# A nanobody at the helix and strand surface of thioredoxin

A phenylalanine on a helix of bacterial thioredoxin marks the site considered here, a nonpolar patch of helix and strand bordered by lysines. The binder is a nanobody, altered one design at a time. All structures and effects on binding described here come from computation, not experiment.

Target sequence: MKMVKYVESIDEFKEYVGSGKVVMDFYAEWCGPCKMLTPVLEEVSKKLEGQVRIVKCDIDKFPEIASAFKVMSVPTLIYFQDGKAITAMSGYMPEPQLLNWISEAQKKAA

Starting nanobody: QVQLVESGGGLVQAEGSLRLSCLVSGDVKGFFNMGWYRQAPGKQREFVARIEALGDTKYADSVRGRFTISKDNSKKTLYLQMGSLQPEDTAVYYCRLESFGDYWGQGTQVTVSS

In silico complex, binder last:
């Protein structure tokens, strides 16, 4: 069972980021580092089940979303909490660093 | 540092109109949610209108149908078009920006005479 969800519409994106704790991964299918990041996101999603949801958004399918959040490179991760964009990072990182980034993002939101 | 500067306030007669502007300056990483709040003397600051990152708008019931929020991201400017103004709309109006942080302007006075 996949723990990582994919944005399928603009309304679905709004639903995902509108409440709770969410990491949104902005990616593209042509992006090598994005492909390397996917298995890392799957493992983090399992470890953070029930706490933080991991969601992916294809910037080629949803250029208006990418533009609205000024996503200039892929992969870009944005942490949302309770409908607010808290912090962002770009580029690949391995699981320990991603977990730490999420932890620090939660502290920023507090 | 990010700064918000409101303008366009003033004295207007009841049933009149005003257009408020809020210029955002500084290194802003994105224009996610922007809004207007107001505070009348002796009252708590209250929500007026918000425009969300993807364009959805929300309004307080007291201003719905009379006020219109809009933005121009290329000019880094938020607007509030206020029509059919009444004395109870008298307040200091504050601009708010949510962009990896929470930013507020200094406010602009709107006074509606009867």
């Amino acid at each position: 069972m996949k723990m990582v969800k994919y944005v399928e519409s603009i309304d679905e994106f709004k639903e995902y980021v509108g409440s709770g704790k969410v990491v949104m991964d902005f990616y593209a299918e042509w992006c090598g580092p994005c492909k390397m990041l996917t298995p890392v996101l799957e493992e983090v999603s399992k470890k953070l089940e029930g706490q933080v949801r991991i969601v992916k958004c294809d910037i080629d399918k949803f250029p208006e979303i990418a533009s609205a959040f000024k996503v200039m490179s892929v992969p870009t991760l944005i942490y949302f909490q309770d409908g607010k964009a808290i912090t962002a990072m770009s580029g690949y990182m391995p699981e320990p660093q991603l977990l730490n980034w999420i932890s620090e993002a939660q502290k920023k939101a507090a | 540092q990010v700064q918000l500067v409101e303008s366009g306030g003033g004295l207007v007669q009841a049933e009149g109109s005003l257009r408020l502007s809020c210029l955002v300056s500084g290194d802003v990483k994105g224009f996610f949610n922007m809004g207007w709040y107001r505070q009348a003397p002796g009252k708590q600051r209250e929500f007026v209108a918000r425009i969300e990152a993807l364009g959805d708008t929300k309004y307080a019931d007291s201003v719905r149908g009379r006020f219109t929020i809009s933005k121009d991201n290329s000019k880094k400017t938020l607007y509030l078009q206020m029509g059919s103004l009444q004395p109870e709309d008298t307040a200091v109006y504050y601009c708010r920006l949510e962009s990896f942080g929470d930013y507020w302007g200094q406010g602009t006075q709107v006074t509606v005479s009867s």

Numbering runs sequentially along each chain, without an antibody scheme. At the outset, the binder's Phe32 (CDR1) and Ala53 (CDR2) meet that phenylalanine, the target's Phe69. The binder's Leu54 and Asp56 (CDR2) face the helices, while its Phe100 (CDR3) lies along the strands.

## 1. Positions 33 and 100

Arginine in place of Asn33 comes with tyrosine in place of Phe100, and predicted binding improves over the starting design. Residue 33 only grazes the target's Gly83, before and after. Tyrosine gives up the target's Ile78 but still covers Ala85 through Ala88. These contacts do not explain the gain. Both substitutions enter the current lead.

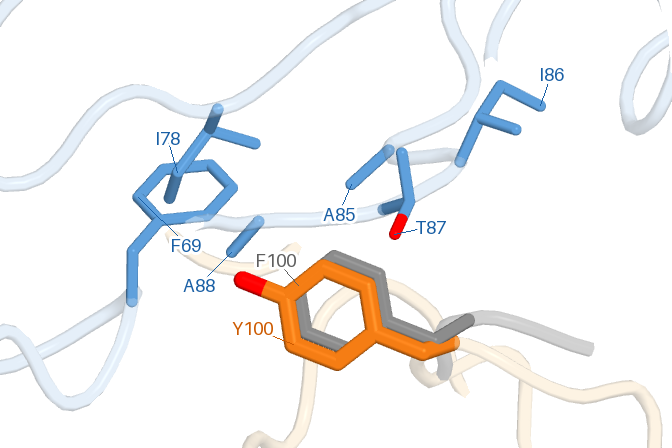
Tyrosine in place of Phe100, with the old side chain gray, the new one orange, and the target's Phe69, Ile78 and Ala85 through Ala88 blue. Each close-up shows one of several predicted models, with close polar atoms joined by dashes; a bond that most other predictions lack is treated as absent in the text.

## 2. Positions 30 and 100

With tyrosine in place of Gly30 and arginine in place of Tyr100, the modelled grip is far looser than the current lead's. No reliable binding arrangement emerges. A bulky ring may crowd CDR1 where glycine skimmed the target's Lys70, or arginine's charge may suit the largely nonpolar strand poorly.

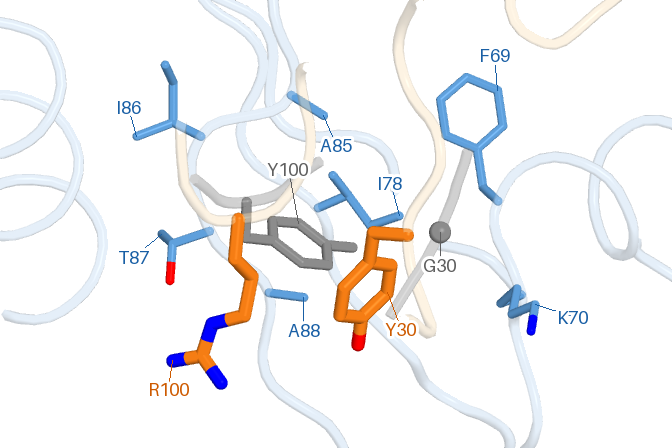
Arginine in place of Tyr100 and tyrosine in place of Gly30, overlaid on the earlier pose near the target's Lys70 and Ala85 through Ala88.

## 3. Positions 33 and 100

Histidine in place of Arg33 and asparagine in place of Tyr100 are predicted to make a much poorer binder than the current lead. Its placement is uncertain. Arg33 had little contact to lose, whereas small, polar asparagine probably cannot cover the strand as tyrosine does, though neither change is tested alone.

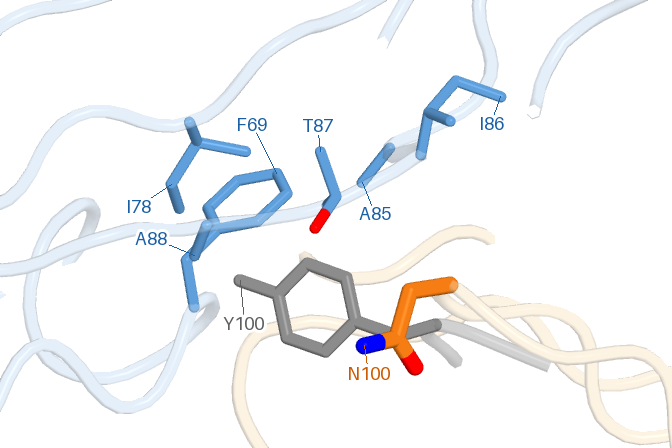
Asparagine in place of Tyr100, overlaid on the earlier pose beside the target's Ala85 through Ala88.

## 4. Position 54

For tyrosine in place of Leu54, computed binding deteriorates sharply, and the complex cannot be placed reliably. Leucine nestles among the target's Phe13, Lys14, Ile65 and Ala68. This hollow between helices presumably fits a branched aliphatic group better than a longer, rigid ring.

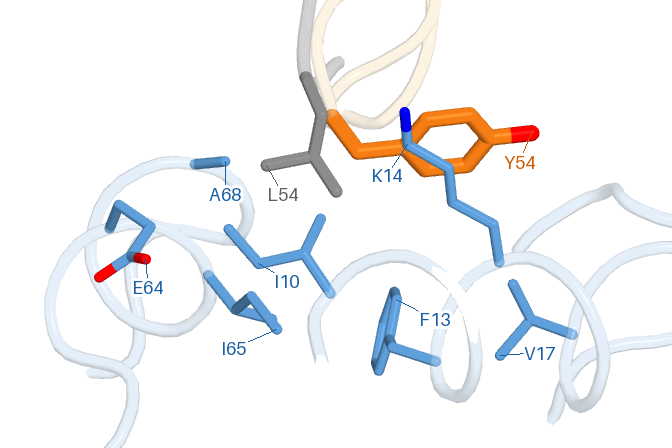
Tyrosine in place of Leu54, near the target's Phe13, Lys14, Ile65 and Ala68.

## 5. Position 31

With leucine in place of Phe31, the predicted grip tightens. Phenylalanine only brushes the target's Ala68 and Lys70, and leucine makes no lasting contact. However, the binder's Arg33, Asp56 and Glu98 now rest against the target's Gly83, Lys14 and Lys84, respectively, so the smaller residue may let the loops seat better. This becomes the current lead.

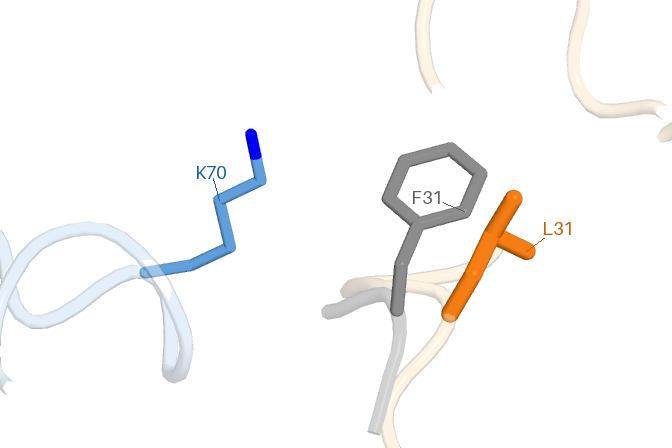
Leucine in place of Phe31, near the target's Lys70.

## 6. Positions 53 and 99

Proline in place of Ala53 and glutamine in place of Ser99 leave expected binding about the same. Proline preserves the contact with the target's Phe69, while glutamine loses serine's faint touch on Ala85. The binder's Arg33 and Asp56 also lose packing. The current lead stands.

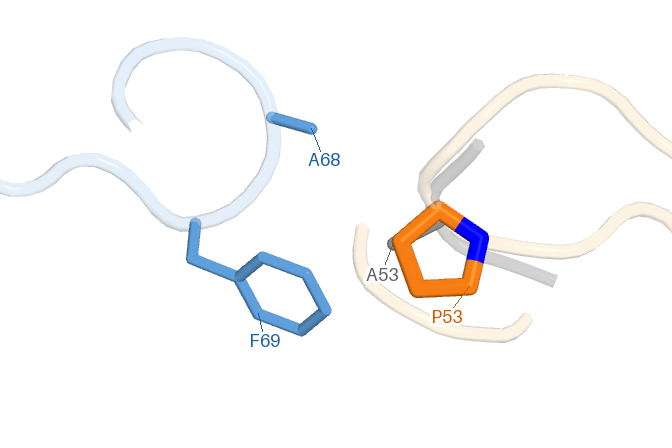
Proline in place of Ala53, beside the target's Ala68 and Phe69.

## 7. Positions 32 and 102

For tyrosine in place of Phe32 with alanine in place of Asp102, predicted binding falls steeply. The ring still meets the target's Phe69 and Ala85, and neither residue at 102 holds a contact, but the binder's Arg33, Asp56 and Glu98 lose packing. The added hydroxyl may fit poorly, or the lost charge may matter.

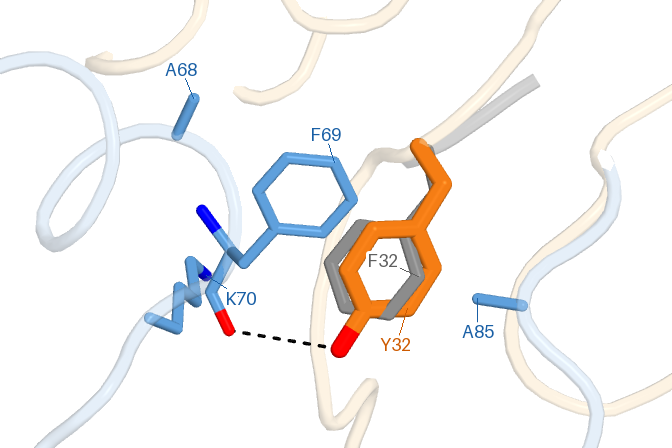
Tyrosine in place of Phe32, beside the target's Phe69 and Ala85.

## 8. Position 101

With aspartate in place of Gly101, the modelled grip is essentially unchanged. The target's Lys108 forms a salt bridge with the new carboxylate and a hydrogen bond with the backbone of the binder's Tyr100. Meanwhile, Tyr100 loses its backbone bond to the target's Ala85, and Glu98 its packing against the target's Lys84. Gains and losses seem to cancel, and glycine stays.

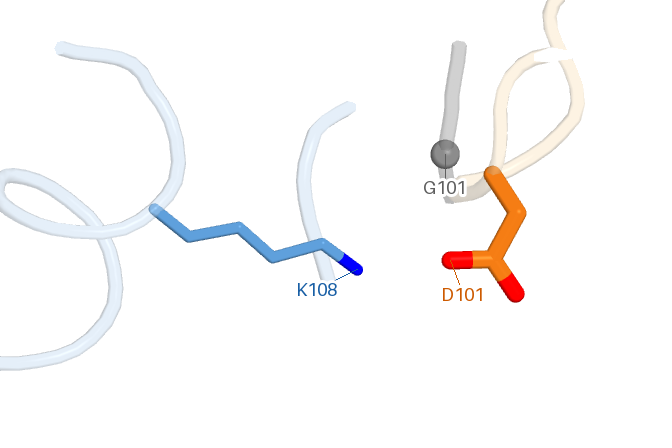
Aspartate in place of Gly101, with the target's Lys108.

## 9. Position 100

Isoleucine in place of Tyr100 is predicted to make a poorer binder. It still covers the target's Ala85 through Ala88, but the backbone hydrogen bond to Ala85 disappears, along with packing by the binder's Arg33, Asp56 and Glu98. Hydrophobicity alone seems insufficient, and a flat ring may seat the loop better.

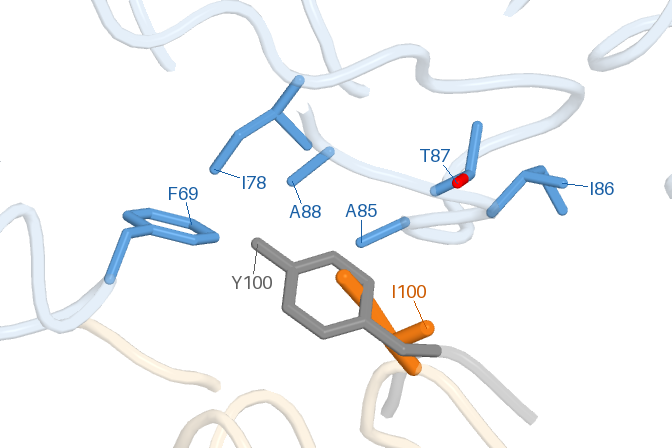
Isoleucine in place of Tyr100, along the target's Ala85 through Ala88.

## 10. Positions 28 and 96

For glutamate in place of Val28 with lysine in place of Arg96, computed binding improves. Position 28 has no stable contact either way. Arginine sat near the target's Lys84, like charge against like. Lysine stays clear in this model, and the binder's Asp102 gains a salt bridge to Lys84. Eased repulsion is a plausible, unisolated cause. Both substitutions join the current lead.

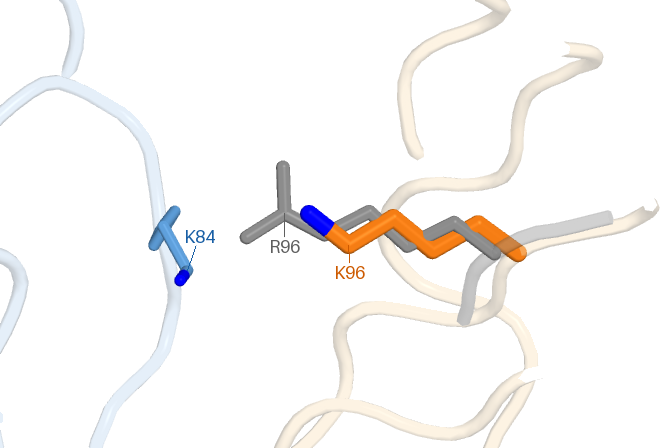
Lysine in place of Arg96, near the target's Lys84.

## 11. Positions 29 and 33

With serine in place of Lys29 and leucine in place of Arg33, the predicted grip is much looser. Serine grazes the target's Lys70 as lysine did. Leucine loses arginine's contact with the target's Gly83, perhaps for lack of reach, and the binder's Tyr100 loses its backbone bond to the strand.

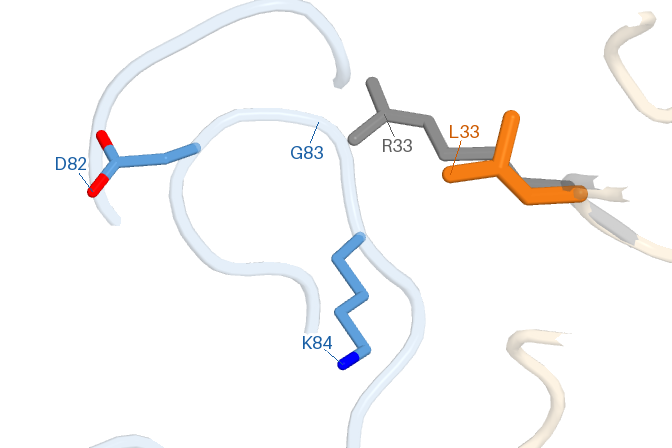
Leucine in place of Arg33, near the target's Asp82, Gly83 and Lys84.

## 12. Positions 32 and 99

Valine in place of Phe32 and alanine in place of Ser99 yield a far poorer binder in the prediction. Alanine keeps serine's light touch on the target's Ala85. Valine retains the target's Phe69 but no longer reaches Ala85, suggesting that it is too short to span helix and strand.

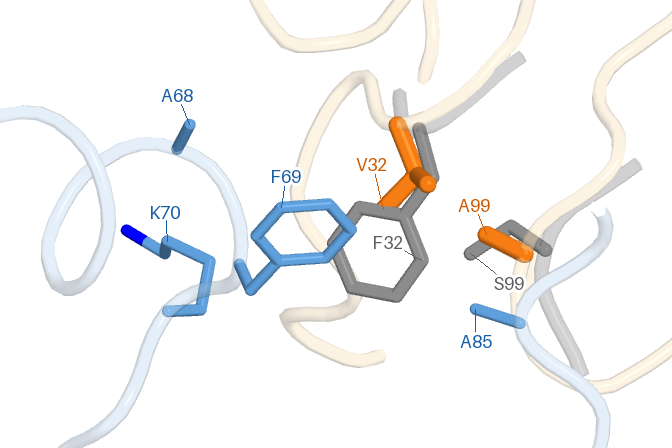
Valine in place of Phe32 and alanine in place of Ser99, near the target's Phe69 and Ala85.

## 13. Positions 98 and 99

For isoleucine in place of Glu98 with aspartate in place of Ser99, expected binding deteriorates greatly, with no dependable model of the complex. Isoleucine cannot reproduce glutamate's salt bridge to the target's Lys84, and aspartate would bring charge near its nonpolar Ala85. Either could contribute.

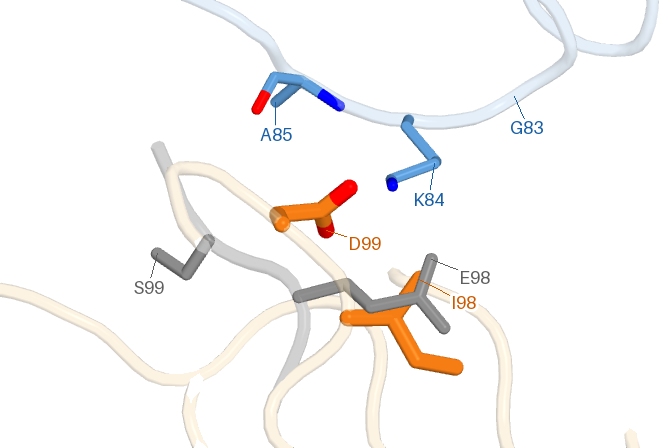
Isoleucine in place of Glu98 and aspartate in place of Ser99, overlaid on the earlier pose near the target's Lys84 and Ala85.

## 14. Positions 56 and 100

With arginine in place of Asp56 and tryptophan in place of Tyr100, the computed grip slackens greatly. Arginine still touches the target's Lys14 but replaces a salt bridge with a like charge. Tryptophan extends its reach to the target's Ile78, yet loses the backbone bond to Ala85. Repulsion and excess bulk are both possible causes.

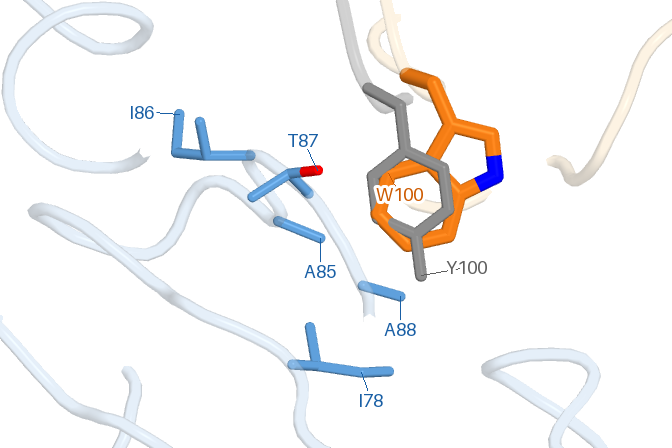
Tryptophan in place of Tyr100, beside the target's Ile78 and Ala85 through Ala88.

## 15. Position 56

Glutamine in place of Asp56 is predicted to leave binding much as it was. Contact with the target's Lys14 survives without the salt bridge, while the binder's Arg33 gains a hydrogen bond to the target's Asp82 backbone and contact with Lys84. The negative charge appears dispensable, but the current lead stands.

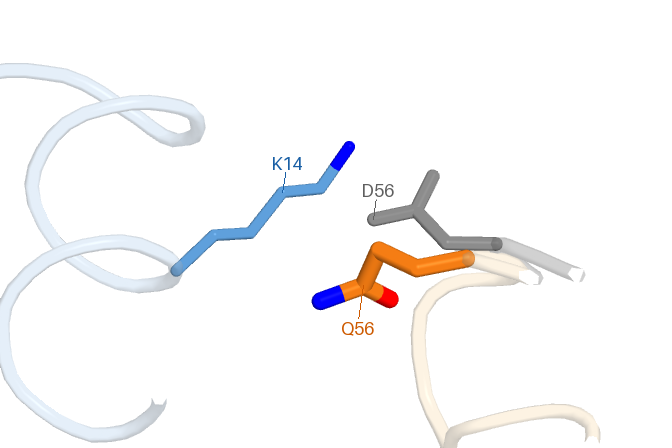
Glutamine in place of Asp56, beside the target's Lys14.

## 16. Positions 100 and 102

For leucine in place of Tyr100 with glutamate in place of Asp102, modelled binding drops sharply. Leucine loses the target's Ile86 and the backbone bond to Ala85. Glutamate fails to keep the salt bridge to the target's Lys84, which the binder's Glu98 also loses. CDR3 seems to depend on geometry as well as charge.

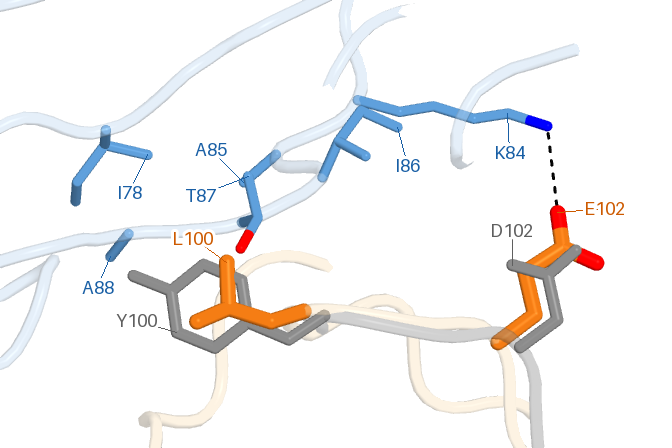
Leucine in place of Tyr100 and glutamate in place of Asp102, near the target's Lys84 through Ala88.

## 17. Positions 29 and 56

With proline in place of Lys29 and asparagine in place of Asp56, the predicted grip is tighter. Proline still skims the target's Lys70, and asparagine touches Lys14 without a salt bridge. The binder's Arg33 gains a hydrogen bond to the target's Asp82 backbone. Proline may also stiffen CDR1, though the credit cannot be divided. The current lead takes both substitutions.

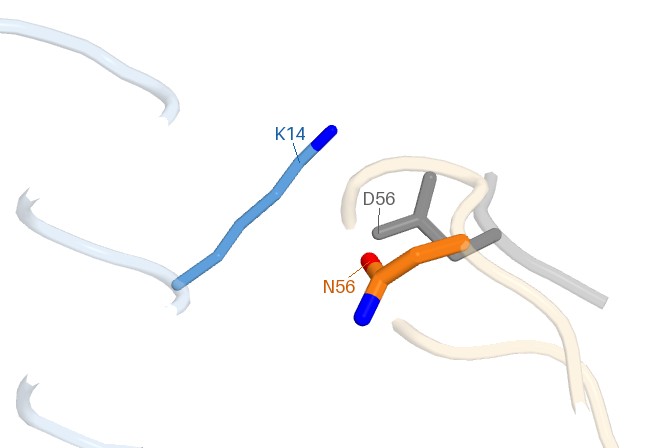
Asparagine in place of Asp56, beside the target's Lys14.

## 18. Position 33

Tryptophan in place of Arg33 is predicted to make a far poorer binder, whose position on the target is unresolved. Arginine lies along the target's Gly83 and Lys84 and bonds to the Asp82 backbone. A broad, rigid indole probably cannot follow this loop as a flexible hydrogen-bond donor can.

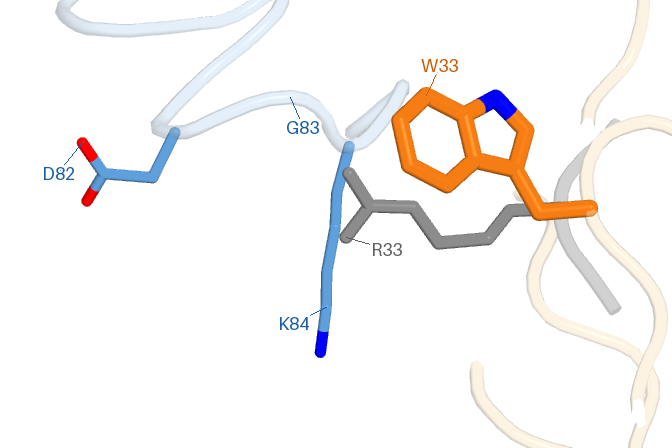
Tryptophan in place of Arg33, near the target's Asp82, Gly83 and Lys84.

## 19. Position 32

For aspartate in place of Phe32, computed binding deteriorates steeply. Aspartate touches the target's Phe69 but, like valine, misses Ala85. It also puts a charge against a nonpolar surface, which probably costs hydration without offering a partner.

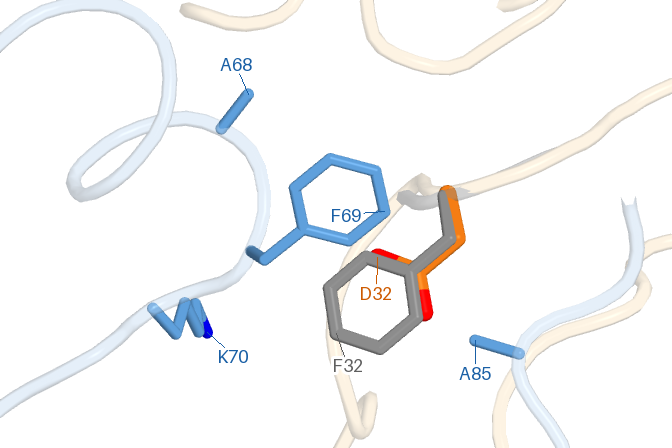
Aspartate in place of Phe32, near the target's Phe69 and Ala85.

## What the predictions favor

Design 17 is the best overall, with a confidently modelled interface and far better predicted binding than the start. It carries Glu28, Pro29, Leu31, Arg33, Asn56, Lys96 and Tyr100.

Final nanobody: QVQLVESGGGLVQAEGSLRLSCLVSGDEPGLFRMGWYRQAPGKQREFVARIEALGNTKYADSVRGRFTISKDNSKKTLYLQMGSLQPEDTAVYYCKLESYGDYWGQGTQVTVSS

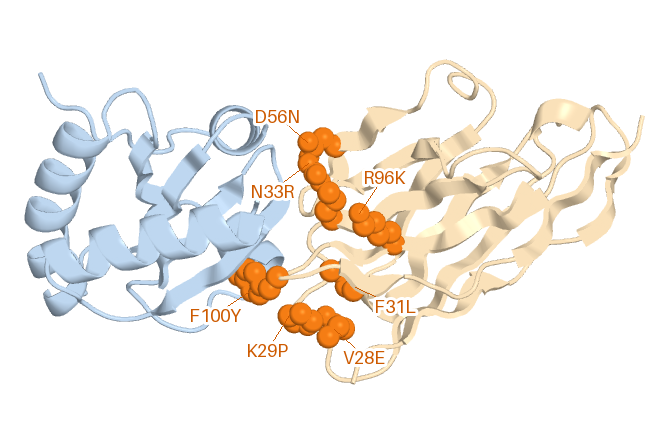
The final complex, with the target pale blue, the binder pale orange, and side chains that differ from the start as orange spheres.

The predictions favor closely fitted nonpolar groups at three binder positions. Phenylalanine at 32 spans the target's Phe69 and Ala85, with Ala53 alongside Phe69. Leucine at 54 fits among the target's Phe13, Lys14 and Ile65. Tyrosine at 100 covers the target's Ala85 through Ala88, with a backbone hydrogen bond to Ala85.

At the rim, they favor a long, flexible donor at 33 for the target's Asp82 backbone, and the acids Glu98 and Asp102 for the target's Lys84. Lysine at 96 accompanies a gain, although its like charge lies near Lys84 in the final model. A neutral amide suffices at 56, and leucine is preferred to phenylalanine at 31.

The changes to avoid are aspartate at 32, a tyrosine ring at 54, tryptophan at 33 and isoleucine at 100. Paired substitutions also caution against valine or tyrosine at 32, other replacements for Tyr100, a positive charge at 56, and disturbing the acids that face the target's Lys84.